Sequence edits in a nanobody designed against ribonuclease P protein

Target, the ribonuclease P protein component from Acidaminococcus: MPRKNTYTQAHRVKAHEDFQKIHDKGQSVVDGYGVFYFLPSPHDHSQLGTAVGKKLGNAVLRNKIKRRMRETFRQHQYRLKKPVSIVWVARRRLAHAPFAMYETVFLRLAKKAGLL

Starting nanobody, numbered sequentially along the chain: QVQLQESGGGLVQAGGSLRLSCAASGTSLSGYRAGWYRQAPGKERELVASIFAFGLIYYADSVKGRFTISRDNAKNTVYLQMNSLKPEDTAVYYCAVRKEGVPPGTGIPDYWGQGTQVTVSS

Structure prediction before any mutation:
């Protein structure tokens, strides 16, 4: 039985097949901090892929942003009303934001996407 | 009417380079995600590279490091730079675009080009 607040290998957006589906059929929502690309999950749980462009910072900063995105997803994925695969793209404002803002952005984008 | 025209295909020796172009008319591509697909004889069409309107870029593992997708919104064109070409890259290459942020069921279709042949000889 999967735990509500877990983030494992199975919770990651997989390489080629997942991205092809997101490209072909995925919806998007955007705000000043980020973008969700999303579609229904083929599993009984939601998945997250993170994307942080090289222009947002060096590798140390980009990995920090990705860890914060994954932790936010881990803590809040139980709020999603159906399993969904999400690629969360960071925009520059998120790179400069405190960790508390990550929850606000995740929930705002999820609401825009009709996922809550 | 949205129309996509691919160009830049042809015959090239292994190790060579080609640049494919996908020029759009009838709409601005700035709000679209774009992808390059390829289909070799007897195989299913596969996504090779994609560039999304908001900065996400993806490459298939088989081309990562050798191919680069880019776009020029002023020329309304998407490019695929293909370096270090291999015989396995031989295929018809198609450009396809889809409007960003469009909910399912809105009736806005994907648009596809007619394809351009790339042949890599050994």
């Amino acid at each position: 039985m999967p735990r509500k607040n877990t983030y494992t290998q199975a919770h990651r957006v997989k390489a080629h097949e997942d991205f092809q589906k997101i490209h072909d059929k995925g919806q998007s929502v955007v705000d000043g901090y980020g973008v969700f690309y999303f579609l229904p999950s083929p599993h009984d749980h939601s998945q997250l892929g993170t994307a942080v462009g090289k222009k947002l910072g060096n590798a140390v900063l980009r990995n920090k942003i990705k860890r914060r995105m994954r932790e936010t997803f881990r803590q809040h994925q139980y709020r999603l009303k159906k399993p969904v695969s999400i690629v969360w793209v960071a925009r520059r404002r998120l790179a400069h934001a405190p960790f508390a803002m990550y929850e606000t952005v995740f929930l705002r984008l999820a609401k825009k996407a009709g996922l809550l | 009417q949205v129309q996509l025209q691919e160009s830049g295909g042809g015959l090239v020796q292994a190790g060579g380079s080609l640049r494919l172009s996908c020029a759009a008319s009838g709409t601005s591509l700035s709000g679209y995600r774009a992808g390059w697909y390829r289909q070799a004889p007897g195989k299913e069409r596969e996504l090779v590279a994609s560039i999304f309107a908001f900065g996400l870029i993806y490459y298939a593992d088989s081309v990562k490091g050798r191919f680069t997708i880019s776009r020029d919104n002023a020329k309304n064109t998407v490019y695929l730079q293909m370096n270090s070409l291999k015989p396995e890259d031989t295929a018809v290459y198609y450009c396809a675009v889809r409007k960003e942020g469009v909910p399912p069921g809105t009736g806005i279709p994907d648009y596809w080009g007619q394809g351009t042949q790339v042949t890599v000889s050994s």

All structures and outcomes described here come from computation, and none has been measured.

(1) Within the binder, the S50H edit decreases predicted affinity for the target. In the starting design, this CDR2 serine rests against target H23, a helix residue. The variant cannot be placed reliably on the target, possibly because an imidazole ring needs more room than the site offers. The starting design remains the parent sequence.

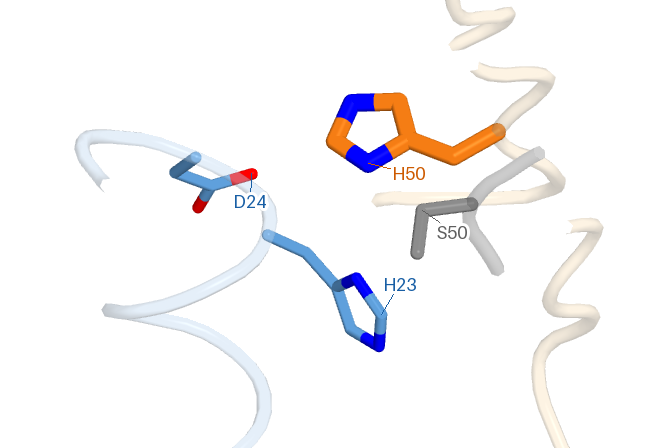
Binder edit S50H near target H23 and D24, with the old side chain in gray, the new one in orange and target residues in blue. Only one of the repeated predictions is pictured each time, with dashes for its possible hydrogen bonds; only those that persist from model to model count as bonds in the text.

(2) The binder with F54W and V102M is a stronger predicted hit than the parent sequence. In CDR2, W54 keeps the phenylalanine's contacts with target strand residues V30, V35 and Y37, reaches target R91 and adds a hydrogen bond from its backbone to target Y37. In CDR3, where V102 has no steady contact, the longer M102 lies against target Q27, V29 and F38. Binder G101 and G107 gain backbone-to-backbone bonds with target S28 and D24, respectively, while binder R33 and Y37 give up some contacts. Wider coverage of the strands may explain the gain, although neither edit is tested alone. Both are carried forward.

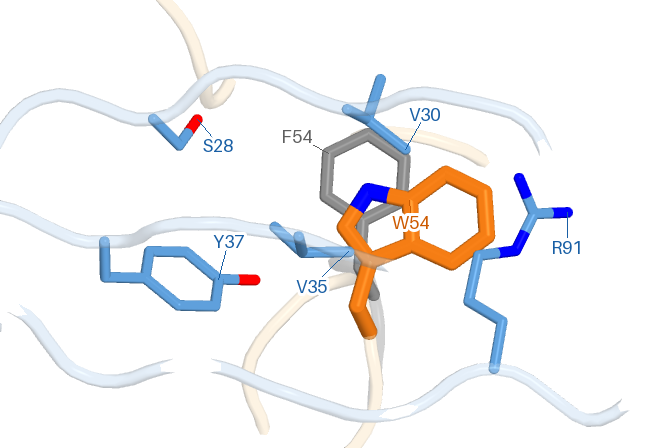
Binder edit F54W with target S28, V30, V35, Y37 and R91.

(3) The S50K and L56M variant loses much of its predicted affinity. In the parent sequence, S50 hydrogen bonds to target H23, and L56, also in CDR2, contacts target F19, Y37 and V87. No dependable complex emerges. A long, charged lysine may fit the serine's place poorly, but the methionine could also contribute. Neither edit is kept.

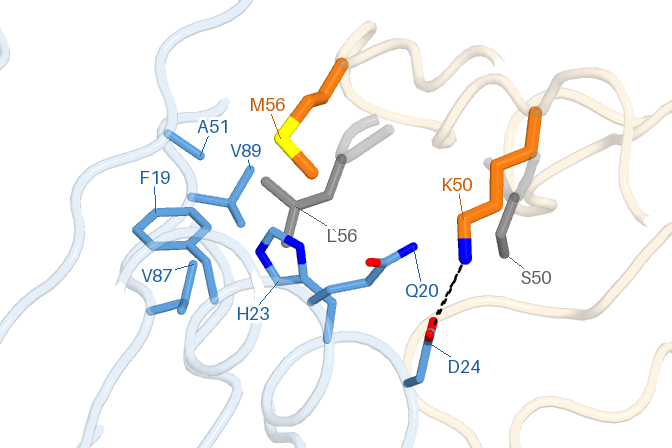
Binder edits S50K and L56M with target residues including F19, H23 and V87.

(4) The F52L edit in CDR2 increases the binder's predicted affinity. Leucine contacts the same target residues as phenylalanine, H23 and Y37. Elsewhere, hydrogen bonds return between binder R33 and the target G26 backbone and between binder Y37 and target D24. Binder L47 also meets target D24, while binder R33, W54 and L56 lose some packing. The smaller side chain may let the nearby polar groups settle into better positions. F52L joins the parent sequence.

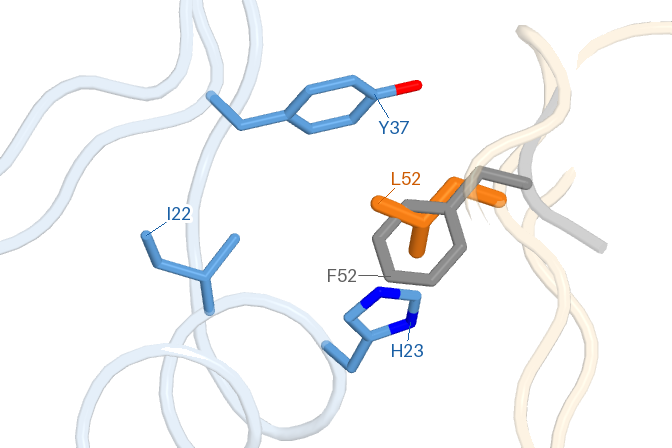
Binder edit F52L with target I22, H23 and Y37.

(5) With S50R and I57D, the binder is a far weaker predicted hit than the parent sequence. R50 trades the serine's hydrogen bond to target H23 for a salt bridge with target D24. In the same loop, I57 only grazes target F19 and H23, and D57 finds no steady partner. The binder shifts, and its R33 also pairs with target D24 but loses its bonds to the target I22 and G26 backbone. Binder Y37 loses its bond to target D24. The new charge pairs apparently do not make up for the disrupted hydrogen bonds, and both edits are dropped.

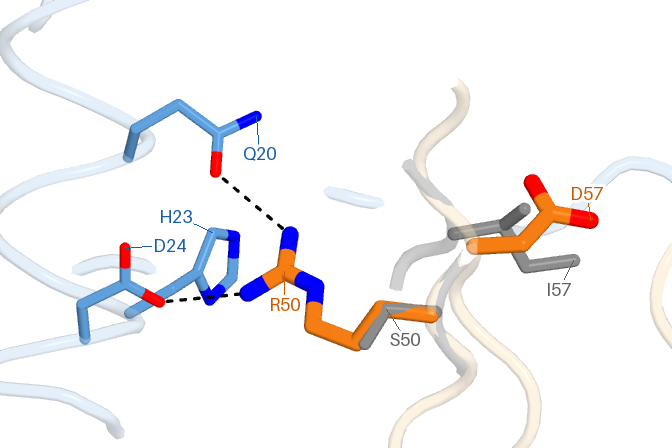
Binder edits S50R and I57D with target Q20, H23 and D24, the old binder overlaid on the new pose.

(6) The P104S variant keeps about the same predicted affinity. The CDR3 proline lies against target F38 and A113, whereas serine only brushes target Q27. Binder L56 gains contact with target A51, and binder D61 forms a hydrogen bond to target H16. These gains may offset the loss, or the proline's packing may matter little. The parent sequence retains P104.

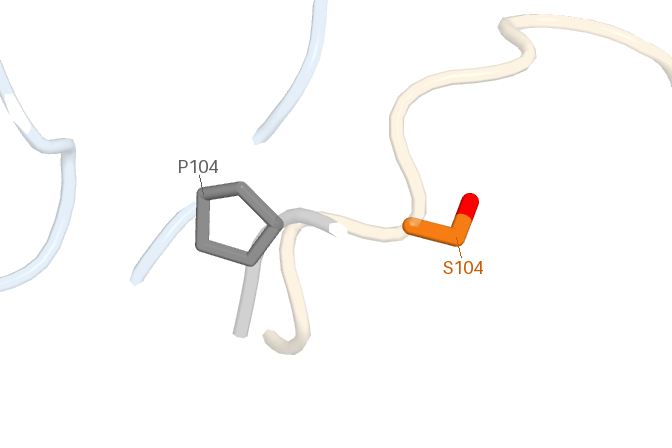
Binder edit P104S, the old binder overlaid on the new pose, with no target residue close enough to draw.

(7) Together, the L56P and E100D edits increase the binder's predicted affinity. In CDR2, P56 keeps the leucine's contact with target V89 but not with target Y37. In CDR3, D100 hydrogen bonds to target Y37 and rests against it, as glutamate does. The binder A53 backbone gains a bond to that tyrosine, and binder P104 meets target Q27. A stiffer CDR2, a shorter acidic side chain or both may improve the fit around target Y37. Both edits are carried forward.

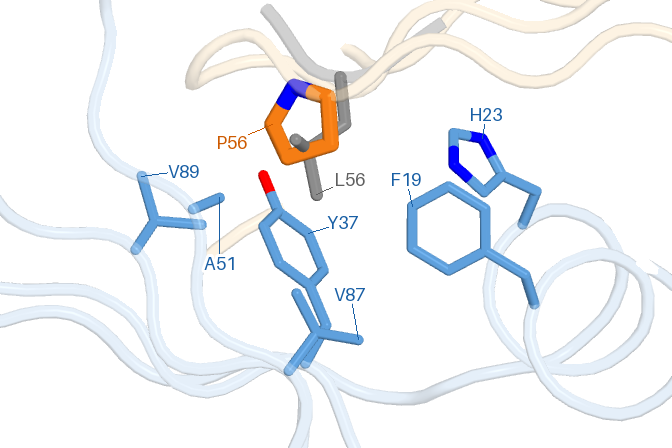
Binder edit L56P with target residues including F19, Y37 and V89.

(8) The binder with G101F is a much weaker predicted hit than the parent sequence. The CDR3 glycine bonds through its backbone to target S28, while phenylalanine instead lies against target S28, V30 and V35. Binder M102 loses its own backbone bond to target S28, and binder W54 exchanges contact with target V30 for R91. The added ring seems to compete with the tryptophan and disturb the backbone pairing. Glycine is retained.

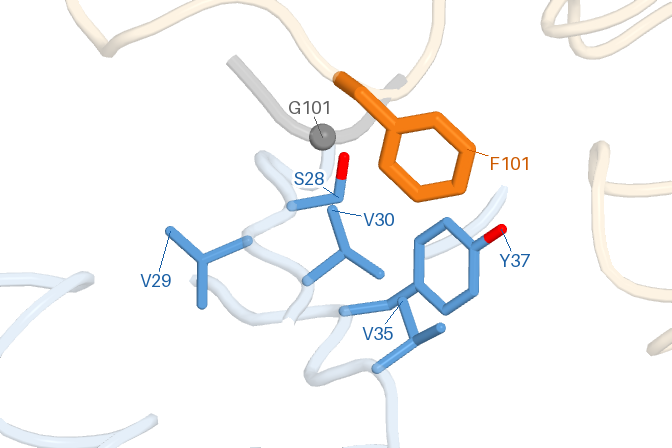
Binder edit G101F with target S28, V29, V30, V35 and Y37.

(9) The D100W variant loses predicted affinity sharply. The edit removes the carboxylate that can accept a hydrogen bond from target Y37, and the modelled complex is too uncertain to assign new contacts. A bulky indole probably suits neither the space nor the polarity of this site, and D100 stays.

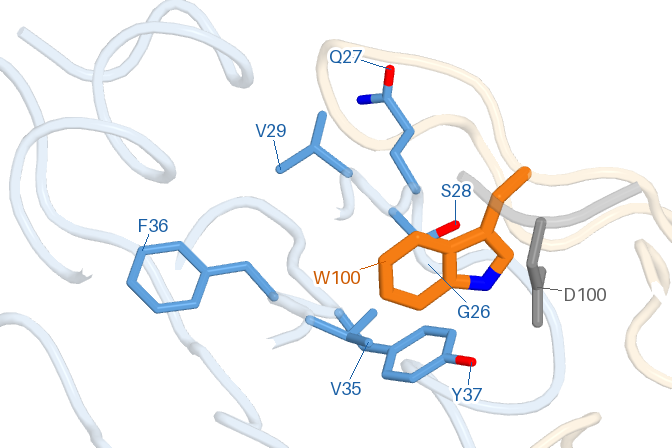
Binder edit D100W overlaid on the parent pose, with target residues including S28, V35 and Y37.

(10) Within the binder, R33S and I57Y greatly decrease predicted affinity. R33, in CDR1, hydrogen bonds to the backbone of target I22, H23 and G26 around the end of a helix, whereas binder I57 is only marginally in contact. The variant has no reliable placement. Serine is probably too short to span those carbonyls, though an effect of the new tyrosine cannot be excluded. Both edits are discarded.

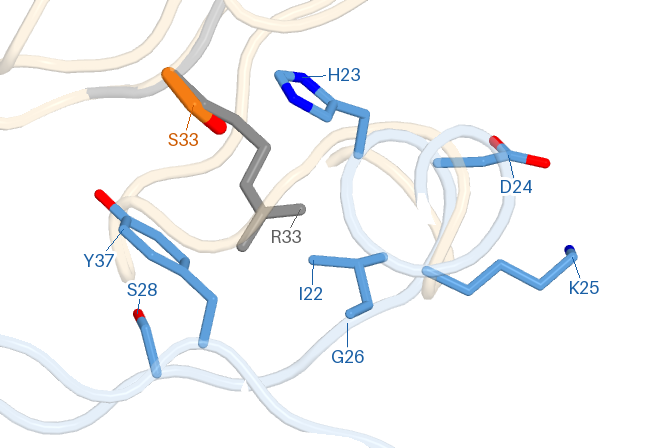
Binder edit R33S overlaid on the parent pose, with target residues including I22, H23 and G26.

(11) Carrying S50D and Y58I, the binder is a far weaker predicted hit than the parent sequence. Binder S50 bonds to target H23, and the CDR2 ring of Y58 covers target F19, Q20 and H23 along the helix. The variant's contacts are unresolved. Aspartate would bring negative charge near target D24, and isoleucine lacks a broad, flat face, so either edit could be responsible. Neither is kept.

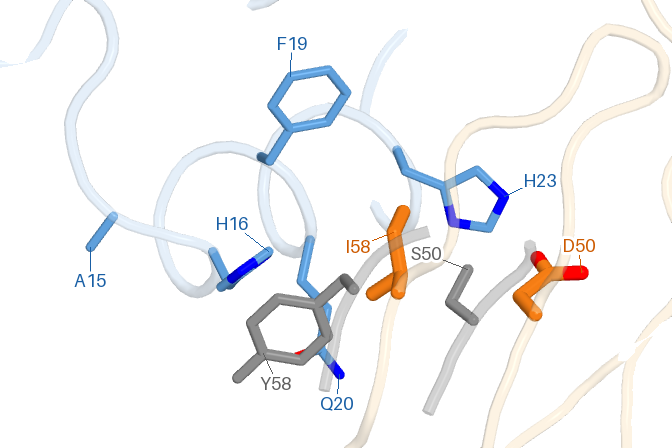
Binder edits S50D and Y58I with target residues including F19, Q20 and H23.

(12) The R33K and L52H variant loses a large part of its predicted affinity, and no trustworthy pose is found. Lysine preserves the charge but lacks the guanidinium group that lets arginine bridge the target I22, H23 and G26 backbone. Histidine puts a polar ring where leucine fits against target H23 and Y37. The two effects cannot be separated, and the parent sequence stands.

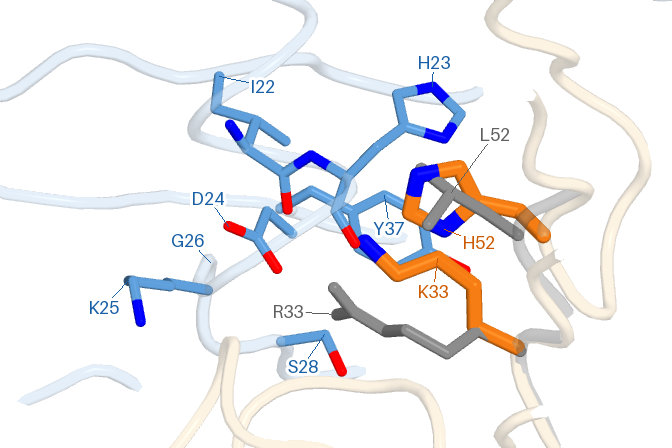
Binder edits R33K and L52H overlaid on the parent pose, with target residues including I22, H23, G26 and Y37.

(13) The I57Y and Y58L edits greatly decrease the binder's predicted affinity. In effect, the aromatic ring moves from position 58, where it covers target F19, Q20 and H23, to a position that scarcely reaches the helix. The complex becomes uncertain, suggesting that a neighbouring tyrosine cannot stand in for Y58. Both edits are dropped.

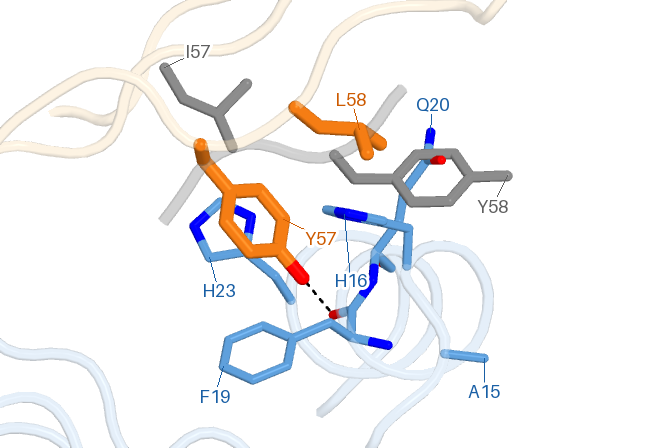
Binder edits I57Y and Y58L with target A15, H16, F19, Q20 and H23.

(14) The binder with L52F is a much weaker predicted hit than the parent sequence. Leucine contacts target H23 and Y37, and restoring the original phenylalanine leaves no credible pose. Phenylalanine is accommodated in earlier designs, so the contacts alone do not explain the size of the loss. The fit adopted with P56 and D100 may leave less room for the ring. L52 is retained.

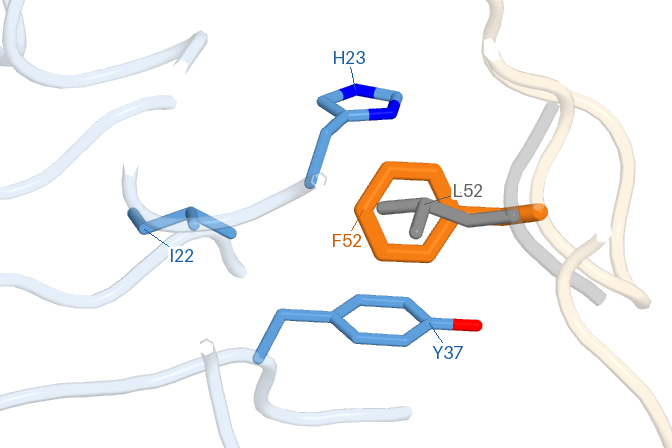
Binder edit L52F overlaid on the parent pose, with target I22, H23 and Y37.

(15) The Y58N variant loses much of its predicted affinity and has no well-defined position on the target. A small polar amide is unlikely to replace the ring's packing against target F19, Q20 and H23. This single edit shows that binder position 58 matters to the prediction on its own, and tyrosine stays.

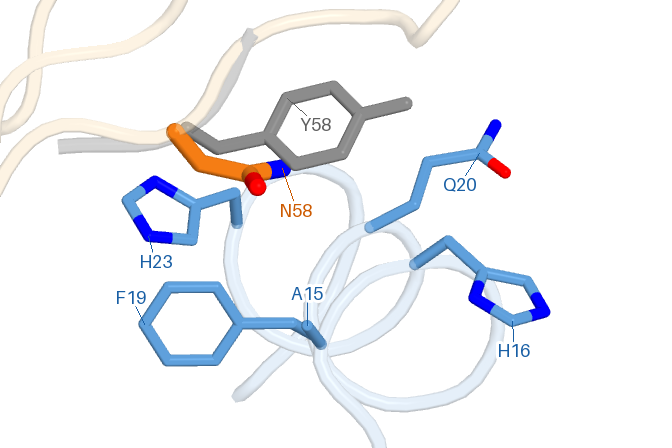
Binder edit Y58N overlaid on the parent pose, with target residues including F19, Q20 and H23.

(16) Within CDR2, the I51E edit sharply decreases predicted affinity. I51 makes only glancing contact with target H23, so direct contacts do not explain why the variant cannot be placed reliably. This isoleucine usually faces a nanobody's core, where a charge could unsettle the loop. The edit is not kept.

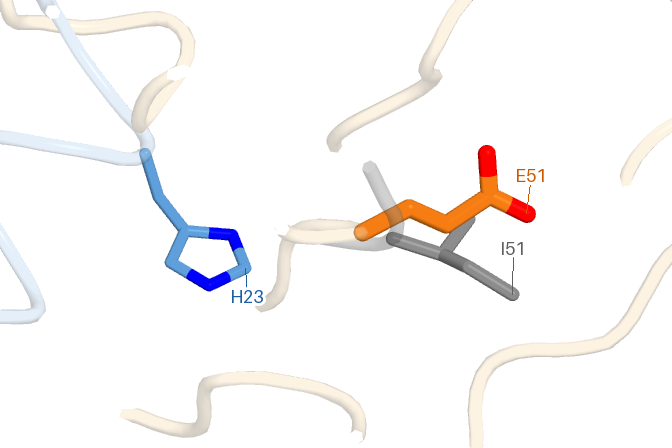
Binder edit I51E overlaid on the parent pose, with target H23.

(17) With D100L and G101T, the binder is a far weaker predicted hit than the parent sequence. The original residues hydrogen bond to target Y37 and S28, respectively, and the new contacts cannot be assigned. Leucine has no polar side-chain group, and a branched threonine may resist backbone angles open to glycine. Either could account for the loss, and both are discarded.

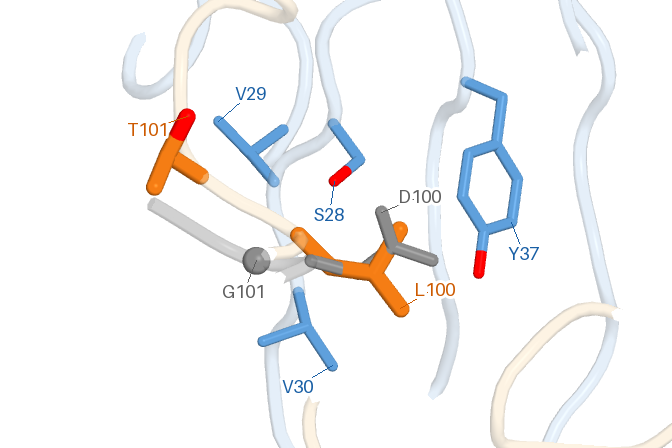
Binder edits D100L and G101T overlaid on the parent pose, with target S28, V29, V30 and Y37.

(18) The Y58F and R98Q variant loses predicted affinity by a wide margin, with no dependable complex. Phenylalanine keeps the ring that faces target F19, Q20 and H23 but lacks the hydroxyl. In CDR3, R98 bonds to the backbone of target D24 and G26, which a shorter, neutral glutamine may fail to do. That is a plausible cause, but the pair does not establish that Y58F is harmless. Neither edit is kept.

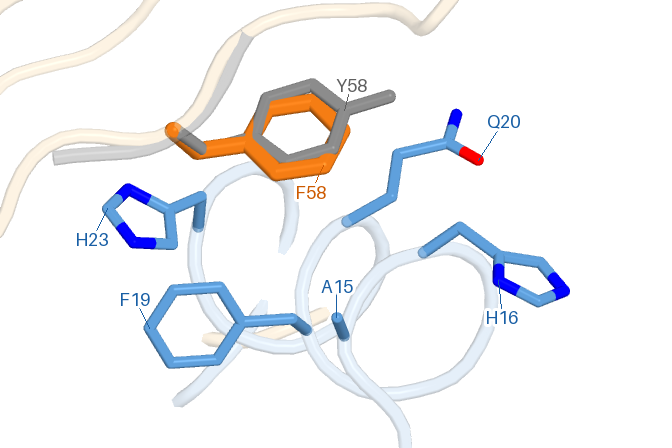
Binder edit Y58F overlaid on the parent pose, with target residues including H16, F19, Q20 and H23.

(19) The A53G and D100S edits greatly decrease the binder's predicted affinity. Both original residues hydrogen bond to target Y37, A53 through its backbone, and the variant's pose is uncertain. Glycine may loosen CDR2, while serine may be too short to replace the carboxylate. Their separate contributions are unknown, and the parent sequence is unchanged.

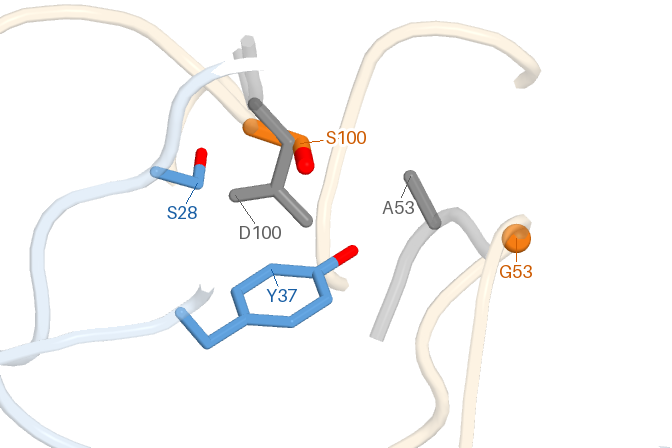
Binder edits A53G and D100S overlaid on the parent pose, with target S28 and Y37.

The best design overall is variant 7, which carries F52L, F54W, L56P, E100D and V102M. Its interface is modelled with confidence, and it is predicted to bind far better than the starting nanobody.

Final sequence: QVQLQESGGGLVQAGGSLRLSCAASGTSLSGYRAGWYRQAPGKERELVASILAWGPIYYADSVKGRFTISRDNAKNTVYLQMNSLKPEDTAVYYCAVRKDGMPPGTGIPDYWGQGTQVTVSS

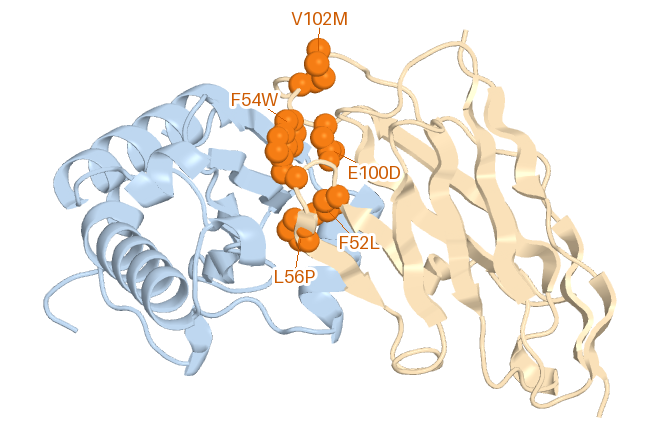
The whole final complex, with the target in pale blue, the binder in pale orange and side chains that differ from the start as orange spheres.

The predictions favor a binder that holds both the target helix around H23 and the adjacent strands. At the end of the helix, they favor arginines at binder positions 33 and 98 to bond with the target backbone, supported by framework Y37 and L47 against target D24. Along the helix, they favor a small serine at binder position 50, a compact leucine at 52 and a tyrosine ring at 58.

On the strands, the favored binder lays W54 over target V30 and V35 and P56 against target V89, and it bonds to target Y37 through a short acid at 100 and the backbone at 53 and 54. Binder G101 and M102 bond through their backbones to target S28, while position 104 tolerates serine. The support for W54, P56, M102 and both arginines comes from paired edits and is therefore less direct. The predictions disfavor larger or charged residues at binder position 50, an acid at 51, rings at 52 and 101, and loss of the tyrosine at 58 or the acid at 100. They also disfavor new salt bridges or packing gained at the expense of the existing backbone hydrogen bonds.